# Designing a nanobody against a polymerase nucleotidyl transferase domain

The target was a polymerase nucleotidyl transferase domain-containing protein from Verrucomicrobiota.

Target sequence: MHRTHHNRRRPRANRRLPLRLWHPDVPGPLWNGTKRVRSKQISAYCRVVARESQPQRIILFGSYAAGSATPESDVDLIVVMPFQGSPTDQVVKIRGRAEAPFPMDLLVWKPGRMRRQDSFTRSVLREGKVMYEARHA

Starting nanobody, numbered sequentially along the chain: QVQLVETGGGLVQPGGSLKLSCAASGSISSFKFVGWYRQAPGKQRELVATMYRSTFAFSEDSVKGRFTISRDNAKNTVYLQMNSLKPEDTAVYYCNASYDDDSDDSYWGQGTQVTVSS

Every complex described here was modelled, and every binding outcome is a prediction drawn from those models rather than a measurement.

## CDR2 and position 101 of CDR3

The first trial put isoleucine in place of Thr50, a CDR2 residue of the binder that only grazed the target's Phe120. The variant came out behind the starting design in the prediction. Ile50 made no more of Phe120 than threonine had, and the binder's Asp102 lost its contact with target Pro87. The extra hydrophobic bulk apparently bought nothing, though the contacts do not clearly explain the decline.

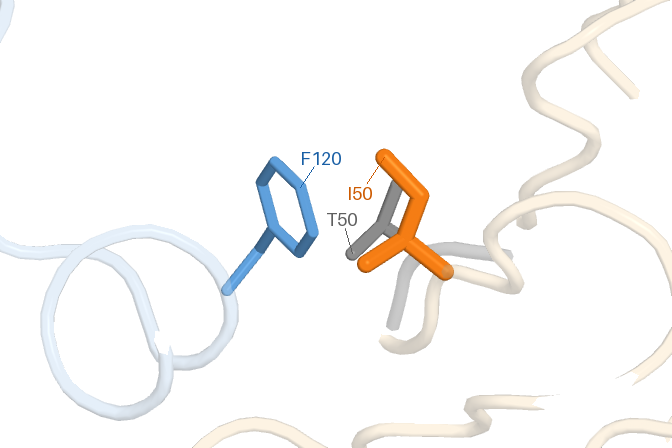
Isoleucine in place of Thr50 near target Phe120, with the old side chain in gray, the new one in orange and target residues in blue. Throughout, dashed lines are the polar contacts of just the one model drawn; the discussion ignores those that don't recur across predictions.

Next came glycine in place of the binder's Arg53, which lay against the target's Asp105 and formed a salt bridge with it. The modelled interface deteriorated sharply, and the nanobody could no longer be placed with confidence. Glycine removes the charge and loosens the backbone, so a positive side chain facing this acidic strand was probably an important anchor.

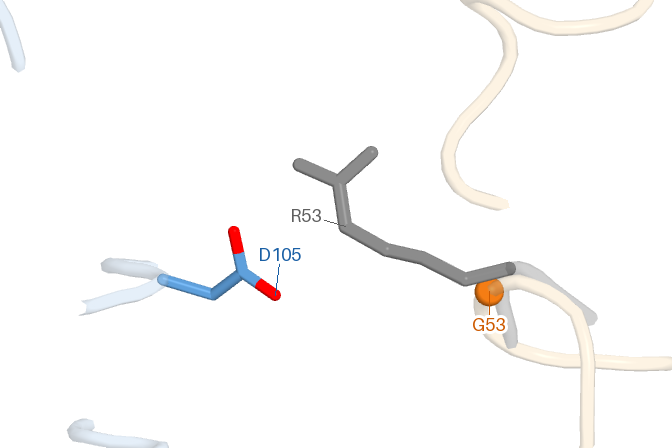
Glycine in place of Arg53 beside target Asp105, with the variant laid onto the earlier pose.

The third trial combined glutamine in place of Tyr52 with serine in place of Asp101. The binder's tyrosine had rested on target Phe61, Leu107 and Phe120, while its CDR3 aspartate hydrogen-bonded to Trp109 and paired with Arg113. This variant came out far behind in the prediction and had no dependable pose. Taking an aromatic ring off a hydrophobic patch is a plausible cause, but the two swaps could not be separated.

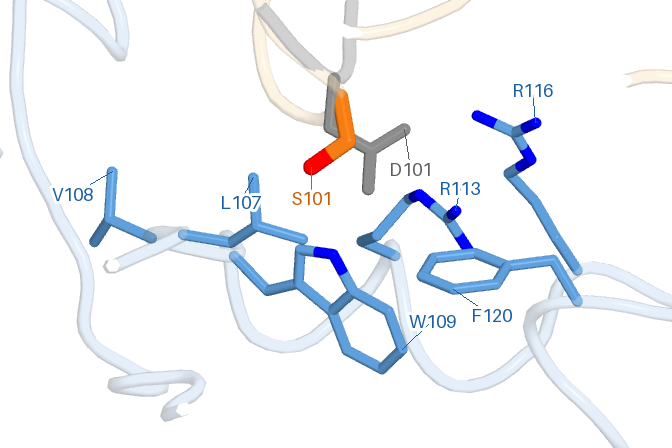
Serine in place of Asp101, laid onto the earlier pose near target Trp109, Arg113, Arg116 and Phe120.

The fourth trial changed only that CDR3 partner of target Trp109 and Arg113, with phenylalanine in place of Asp101. The prediction was about level, and the starting design was kept. The new ring leaned on target Arg113 and Asp118, and the binder's Asp102 left Pro87 for a salt bridge with Arg116, while its Asp100 lost a hydrogen bond to Thr88. Gains and losses seem to have cancelled. An acid was evidently dispensable at 101, which cast more suspicion on the Tyr52 swap in the previous trial.

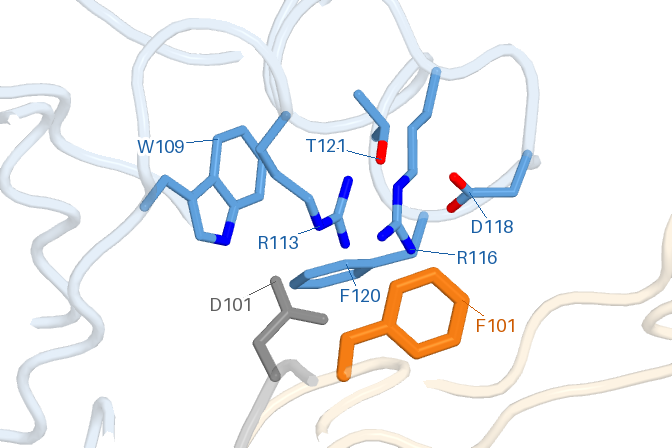
Phenylalanine in place of Asp101, among target Trp109, Arg113, Arg116 and Asp118.

The fifth trial put lysine in place of Arg53, the binder's partner for target Asp105, and glycine in place of Ser106, a CDR3 residue with no lasting target contact. The modelled interface improved, and this became the best design so far. Lys53 formed salt bridges with target Asp76 as well as Asp105, while Gly106 stayed clear of the target. The backbone of the binder's Asp101 gained a hydrogen bond to Arg116, although CDR3 lost contacts with Thr88 and Pro87. Lysine's compact charged tip may fit better between the aspartates, but a more flexible CDR3 could also have contributed.

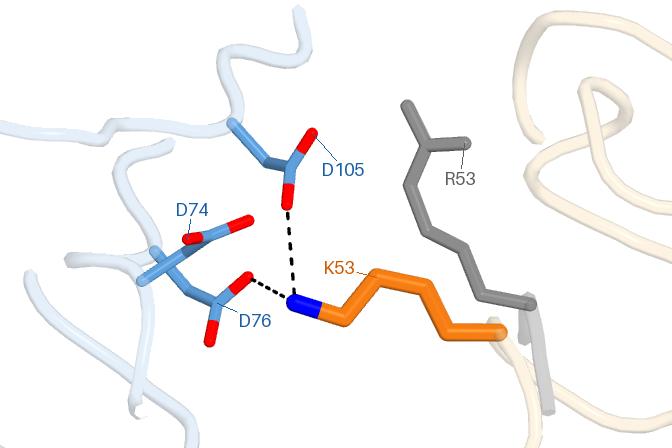
Lysine in place of Arg53, facing target Asp74, Asp76 and Asp105.

## CDR3 and the side chains around the target's Phe120

With Lys53 and Gly106 carried forward, the sixth trial put glutamate in place of the binder's Asp102, which by then had no persistent partner. The modelled interface was essentially no better or worse, and the swap was not kept. The longer side chain did reach target Arg116. Such a salt bridge may earn little at an exposed edge, where water competes for both charges.

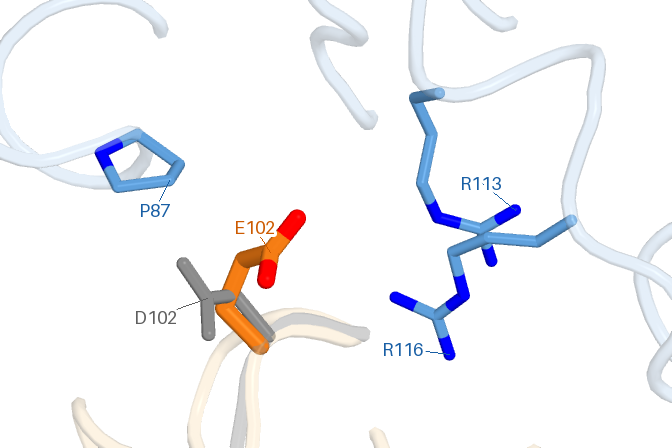
Glutamate in place of Asp102, near target Pro87, Arg113 and Arg116.

The seventh trial paired threonine in place of Phe33 with glutamate in place of Asp100. Phe33, in CDR1, had covered target Leu107 and Phe120, and Asp100 had sat against target Pro87. In the prediction the pair came out far behind the best design so far, with no reliable placement on the target. Threonine is probably too small and polar to cover that hydrophobic surface, although the longer acid at 100 may have shared the blame.

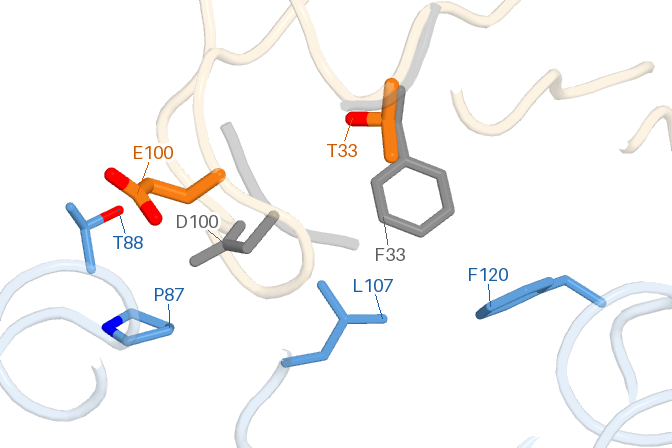
Threonine in place of Phe33 and glutamate in place of Asp100, laid onto the earlier pose beside target Pro87, Thr88, Leu107 and Phe120.

In the eighth trial the binder received threonine in place of Asp101, which bonded to target Trp109, Arg113 and Arg116, and leucine in place of the unengaged Asp102. The result was roughly a tie in the prediction, so neither swap was retained. Thr101 hydrogen-bonded to Arg113 and Leu102 lay along Arg116. Meanwhile the binder's Asp100 left Pro87, and its Glu60 came close to the like charge of target Asp118. Arginine offers a greasy stem as well as a polar tip, which may explain why this edge accepted such different partners.

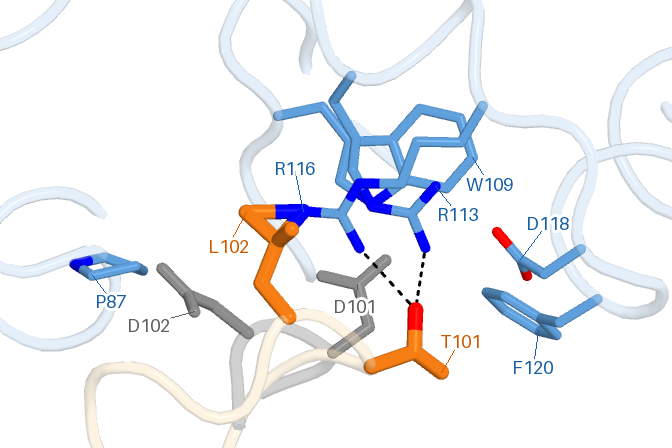
Threonine in place of Asp101 and leucine in place of Asp102, near target Trp109, Arg113 and Arg116.

The ninth trial put leucine in place of Phe33, the ring over target Leu107 and Phe120, and serine in place of Thr50, which only brushed Phe120. The modelled interface deteriorated badly. The nanobody shifted, with Leu33 touching Phe120 but not Leu107, and Ser50 holding no contact. Despite some new contacts, the binder's Tyr52 lost a hydrogen bond to target Asp76, its Phe58 left Phe120, and its Ser59 lost a backbone bond to Ser119. Hydrophobicity alone may not suffice at 33, though the serine's share was not isolated.

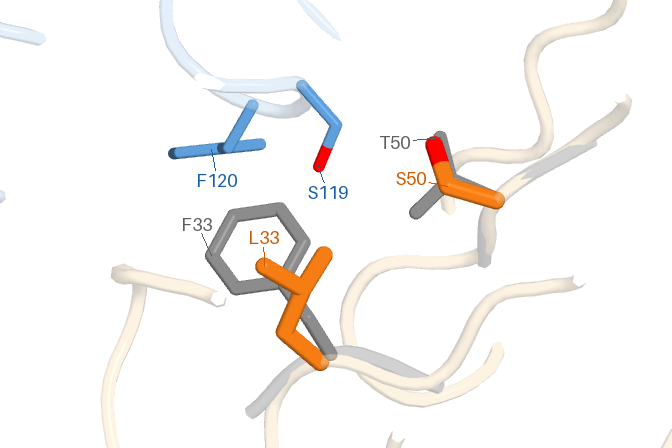
Leucine in place of Phe33 and serine in place of Thr50 near target Ser119 and Phe120, with the old binder laid onto the new pose.

The tenth trial put arginine back in place of Lys53, which bridged target Asp76 and Asp105, and glycine in place of Phe56, which rested on target Gly62. This variant came out behind in the prediction. Arg53 paired with Asp105 alone, Gly56 held no contact, and the binder's Asp101 lost its backbone bond to Arg116. New contacts with target Pro24 and Asp25 evidently did not compensate. Either the lost Asp76 bridge or the missing ring could account for the result.

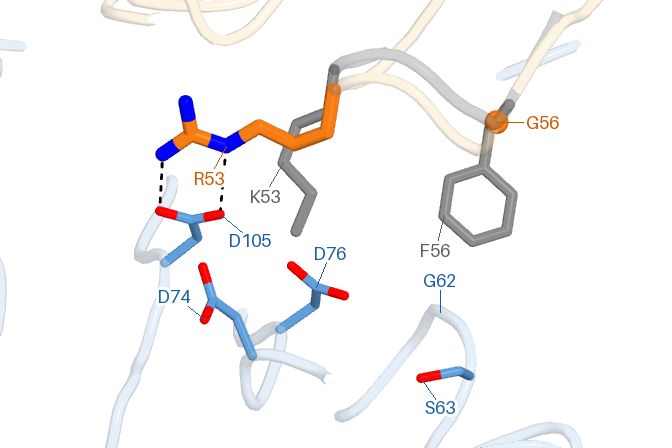
Arginine in place of Lys53 and glycine in place of Phe56, opposite target Gly62, Ser63, Asp76 and Asp105.

## CDR3 beside the target's Pro87 and Thr88

The eleventh trial combined asparagine in place of the binder's Asp100, which touched target Pro87, with glutamate in place of the still unpartnered Asp102. The pair came out ahead in the prediction and became the best design so far. Asn100 stayed on Pro87 and Glu102 formed salt bridges with target Arg113 and Arg116, while the binder's Asp101 lost its backbone bond to Arg116. Glu102 alone had made no difference on the same background, so the gain probably came from Asn100 or from the combination. A neutral amide should be easier than a charge to bury beside a proline, and it also eases repulsion within a very acidic loop.

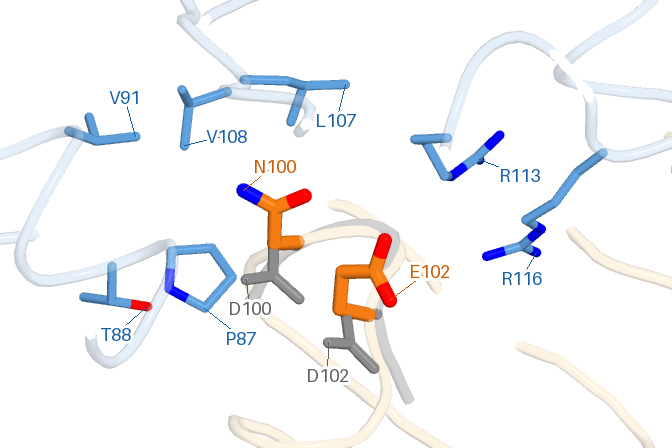
Asparagine in place of Asp100 and glutamate in place of Asp102, near target Pro87, Thr88, Arg113 and Arg116.

Building on that design, the twelfth trial put proline in place of Tyr99, a CDR3 residue in only glancing contact with target Arg3, Thr88 and Leu107. The modelled interface improved, and Pro99 joined the best design so far. The proline itself merely skimmed Thr88. Elsewhere the binder's Phe56 reached target Ser63 and its Asp101 regained the backbone bond to Arg116, while its Glu102 let go of Arg113 and its own Asp105 lost a hydrogen bond to Thr88. The contacts do not readily explain the gain, and proline may instead have stiffened the loop in a useful shape.

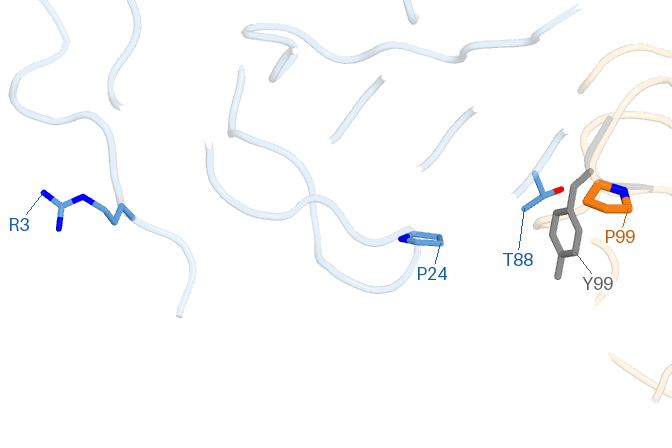
Proline in place of Tyr99, with target Arg3, Pro24 and Thr88.

## The aromatic side chains and their CDR3 neighbours

The thirteenth trial put valine in place of the binder's Phe33, still over target Leu107 and Phe120, and aspartate in place of Glu102, the partner of target Arg116. The prediction left this variant far behind. The pose moved, Val33 reached only Phe120, and the binder's Lys32 and Tyr52 lost their hydrogen bonds to the target's Leu106 backbone and Asp76, respectively. Asp102 kept the Arg116 bridge but sat near the like charge of target Asp118. Since aspartate had been tolerated at 102 before, the smaller side chain at 33 was the likelier cause.

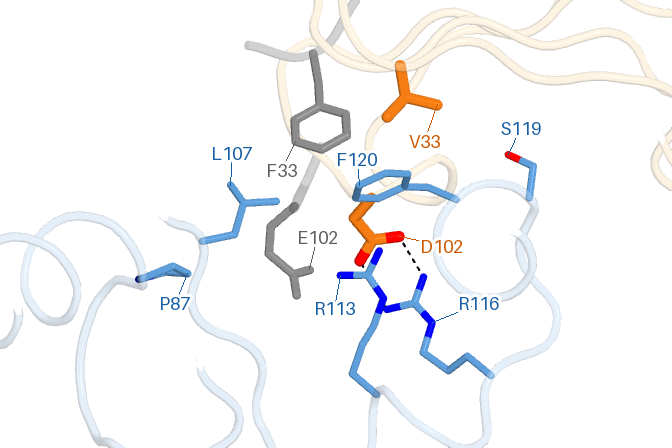
Valine in place of Phe33 and aspartate in place of Glu102, with target Leu107, Arg116, Ser119 and Phe120.

The fourteenth trial used isoleucine in place of Tyr52 and threonine in place of the binder's own Asp105, which lightly touched target Pro87. The tyrosine had lain against target Phe61, Asp76 and Phe120 and hydrogen-bonded to Asp76. The modelled interface deteriorated steeply. Ile52 retained only Phe120, and Thr105 had no stable contact. The binder's Phe56 moved onto Phe61 and Asp76, its Phe33 came off Phe120, and its Lys32 lost the bond to Leu106. Isoleucine has neither tyrosine's reach nor its hydroxyl, which probably mattered more than the peripheral swap.

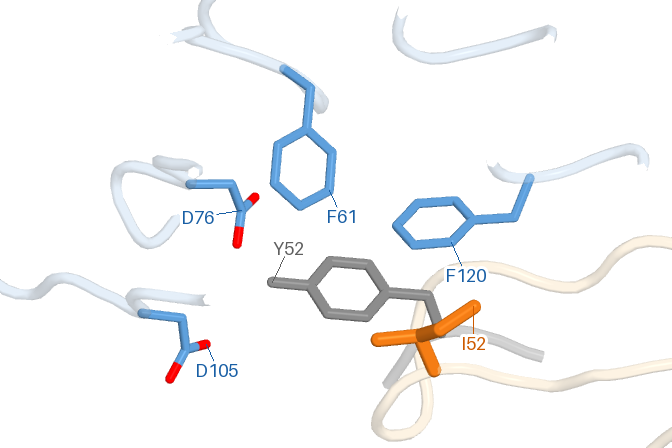
Isoleucine in place of Tyr52, near target Phe61, Asp76, Asp105 and Phe120.

The fifteenth trial put tyrosine in place of Phe33 and histidine in place of Tyr52. The old rings both met target Phe120, with Phe33 also on Leu107 and Tyr52 also on Phe61 and Asp76. This design came out far behind in the prediction. Tyr33 kept only Leu107, His52 had no lasting contact, and the binder's Asp101 moved against Leu107 and Phe120. The binder's Lys32 again lost its bond to Leu106. More polar rings seem poorly suited to this patch, although neither swap was tested alone.

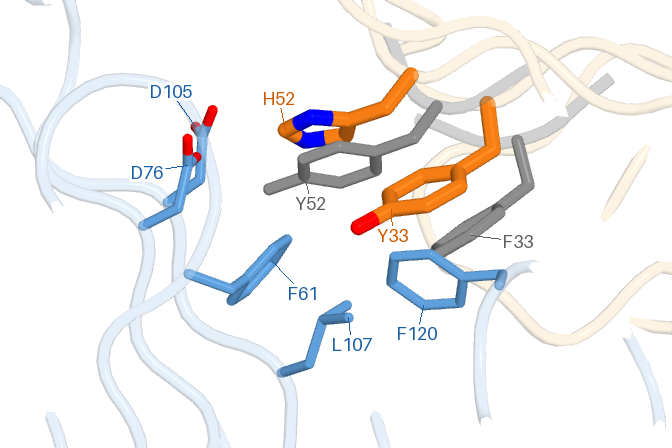
Tyrosine in place of Phe33 and histidine in place of Tyr52, around target Phe61, Asp76, Leu107 and Phe120.

The sixteenth trial put leucine in place of the binder's Asn100, which in the best design so far touched target Pro87 and hydrogen-bonded to Thr88. The modelled interface deteriorated. Leu100 spread across target Pro87, Thr88, Val91 and Leu107, but the Thr88 hydrogen bond was gone, as was the bond from the binder's Lys32 to Leu106. The added bulk may have nudged the nanobody out of register, costing more than the wider hydrophobic contact returned.

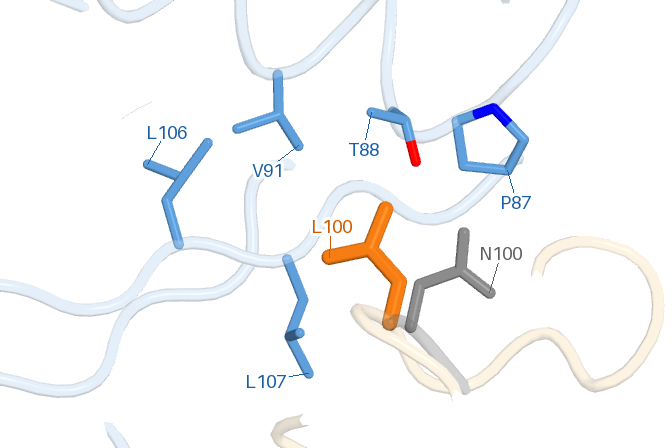
Leucine in place of Asn100, among target Pro87, Thr88, Val91, Leu106 and Leu107.

## The interface as a whole

The best design overall was the one from the twelfth trial, carrying Lys53, Pro99, Asn100, Glu102 and Gly106. It came out far ahead of the starting nanobody in the prediction, with a confidently modelled interface.

Final sequence: QVQLVETGGGLVQPGGSLKLSCAASGSISSFKFVGWYRQAPGKQRELVATMYKSTFAFSEDSVKGRFTISRDNAKNTVYLQMNSLKPEDTAVYYCNASPNDESDDGYWGQGTQVTVSS

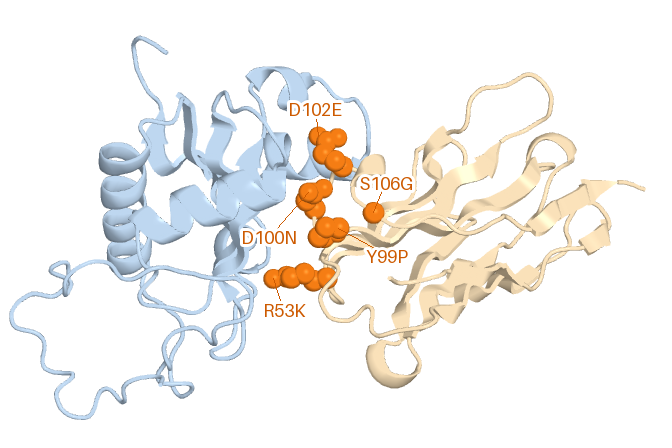
The whole final complex, with the target in pale blue, the binder in pale orange and the side chains that differ from the start as orange spheres.

The predictions favored an aromatic centre, with the binder's Phe33 and Tyr52 covering target Phe61, Leu107 and Phe120, and the tyrosine hydroxyl reaching Asp76. Every variant that altered either ring fell far behind, though always alongside another swap. Next to them, the models favored a positive charge at binder position 53, with lysine bridging target Asp76 and Asp105. The binder's Lys32 bonded to the Leu106 backbone, its Phe56 rested on Gly62 and Ser63, and its residues 58 to 61 engaged the target from Asp118 to Ser123, although none of these was varied alone.

In CDR3, the predictions favored proline at 99 and a small, neutral, hydrogen-bonding side chain at 100, facing target Pro87 and Thr88. Positions 101 and 102, opposite the target's arginines, accepted acidic, polar or hydrophobic residues. They argued against shrinking the central rings or making them more polar, removing the side chain at 53, and adding hydrophobic bulk at 50 or 100.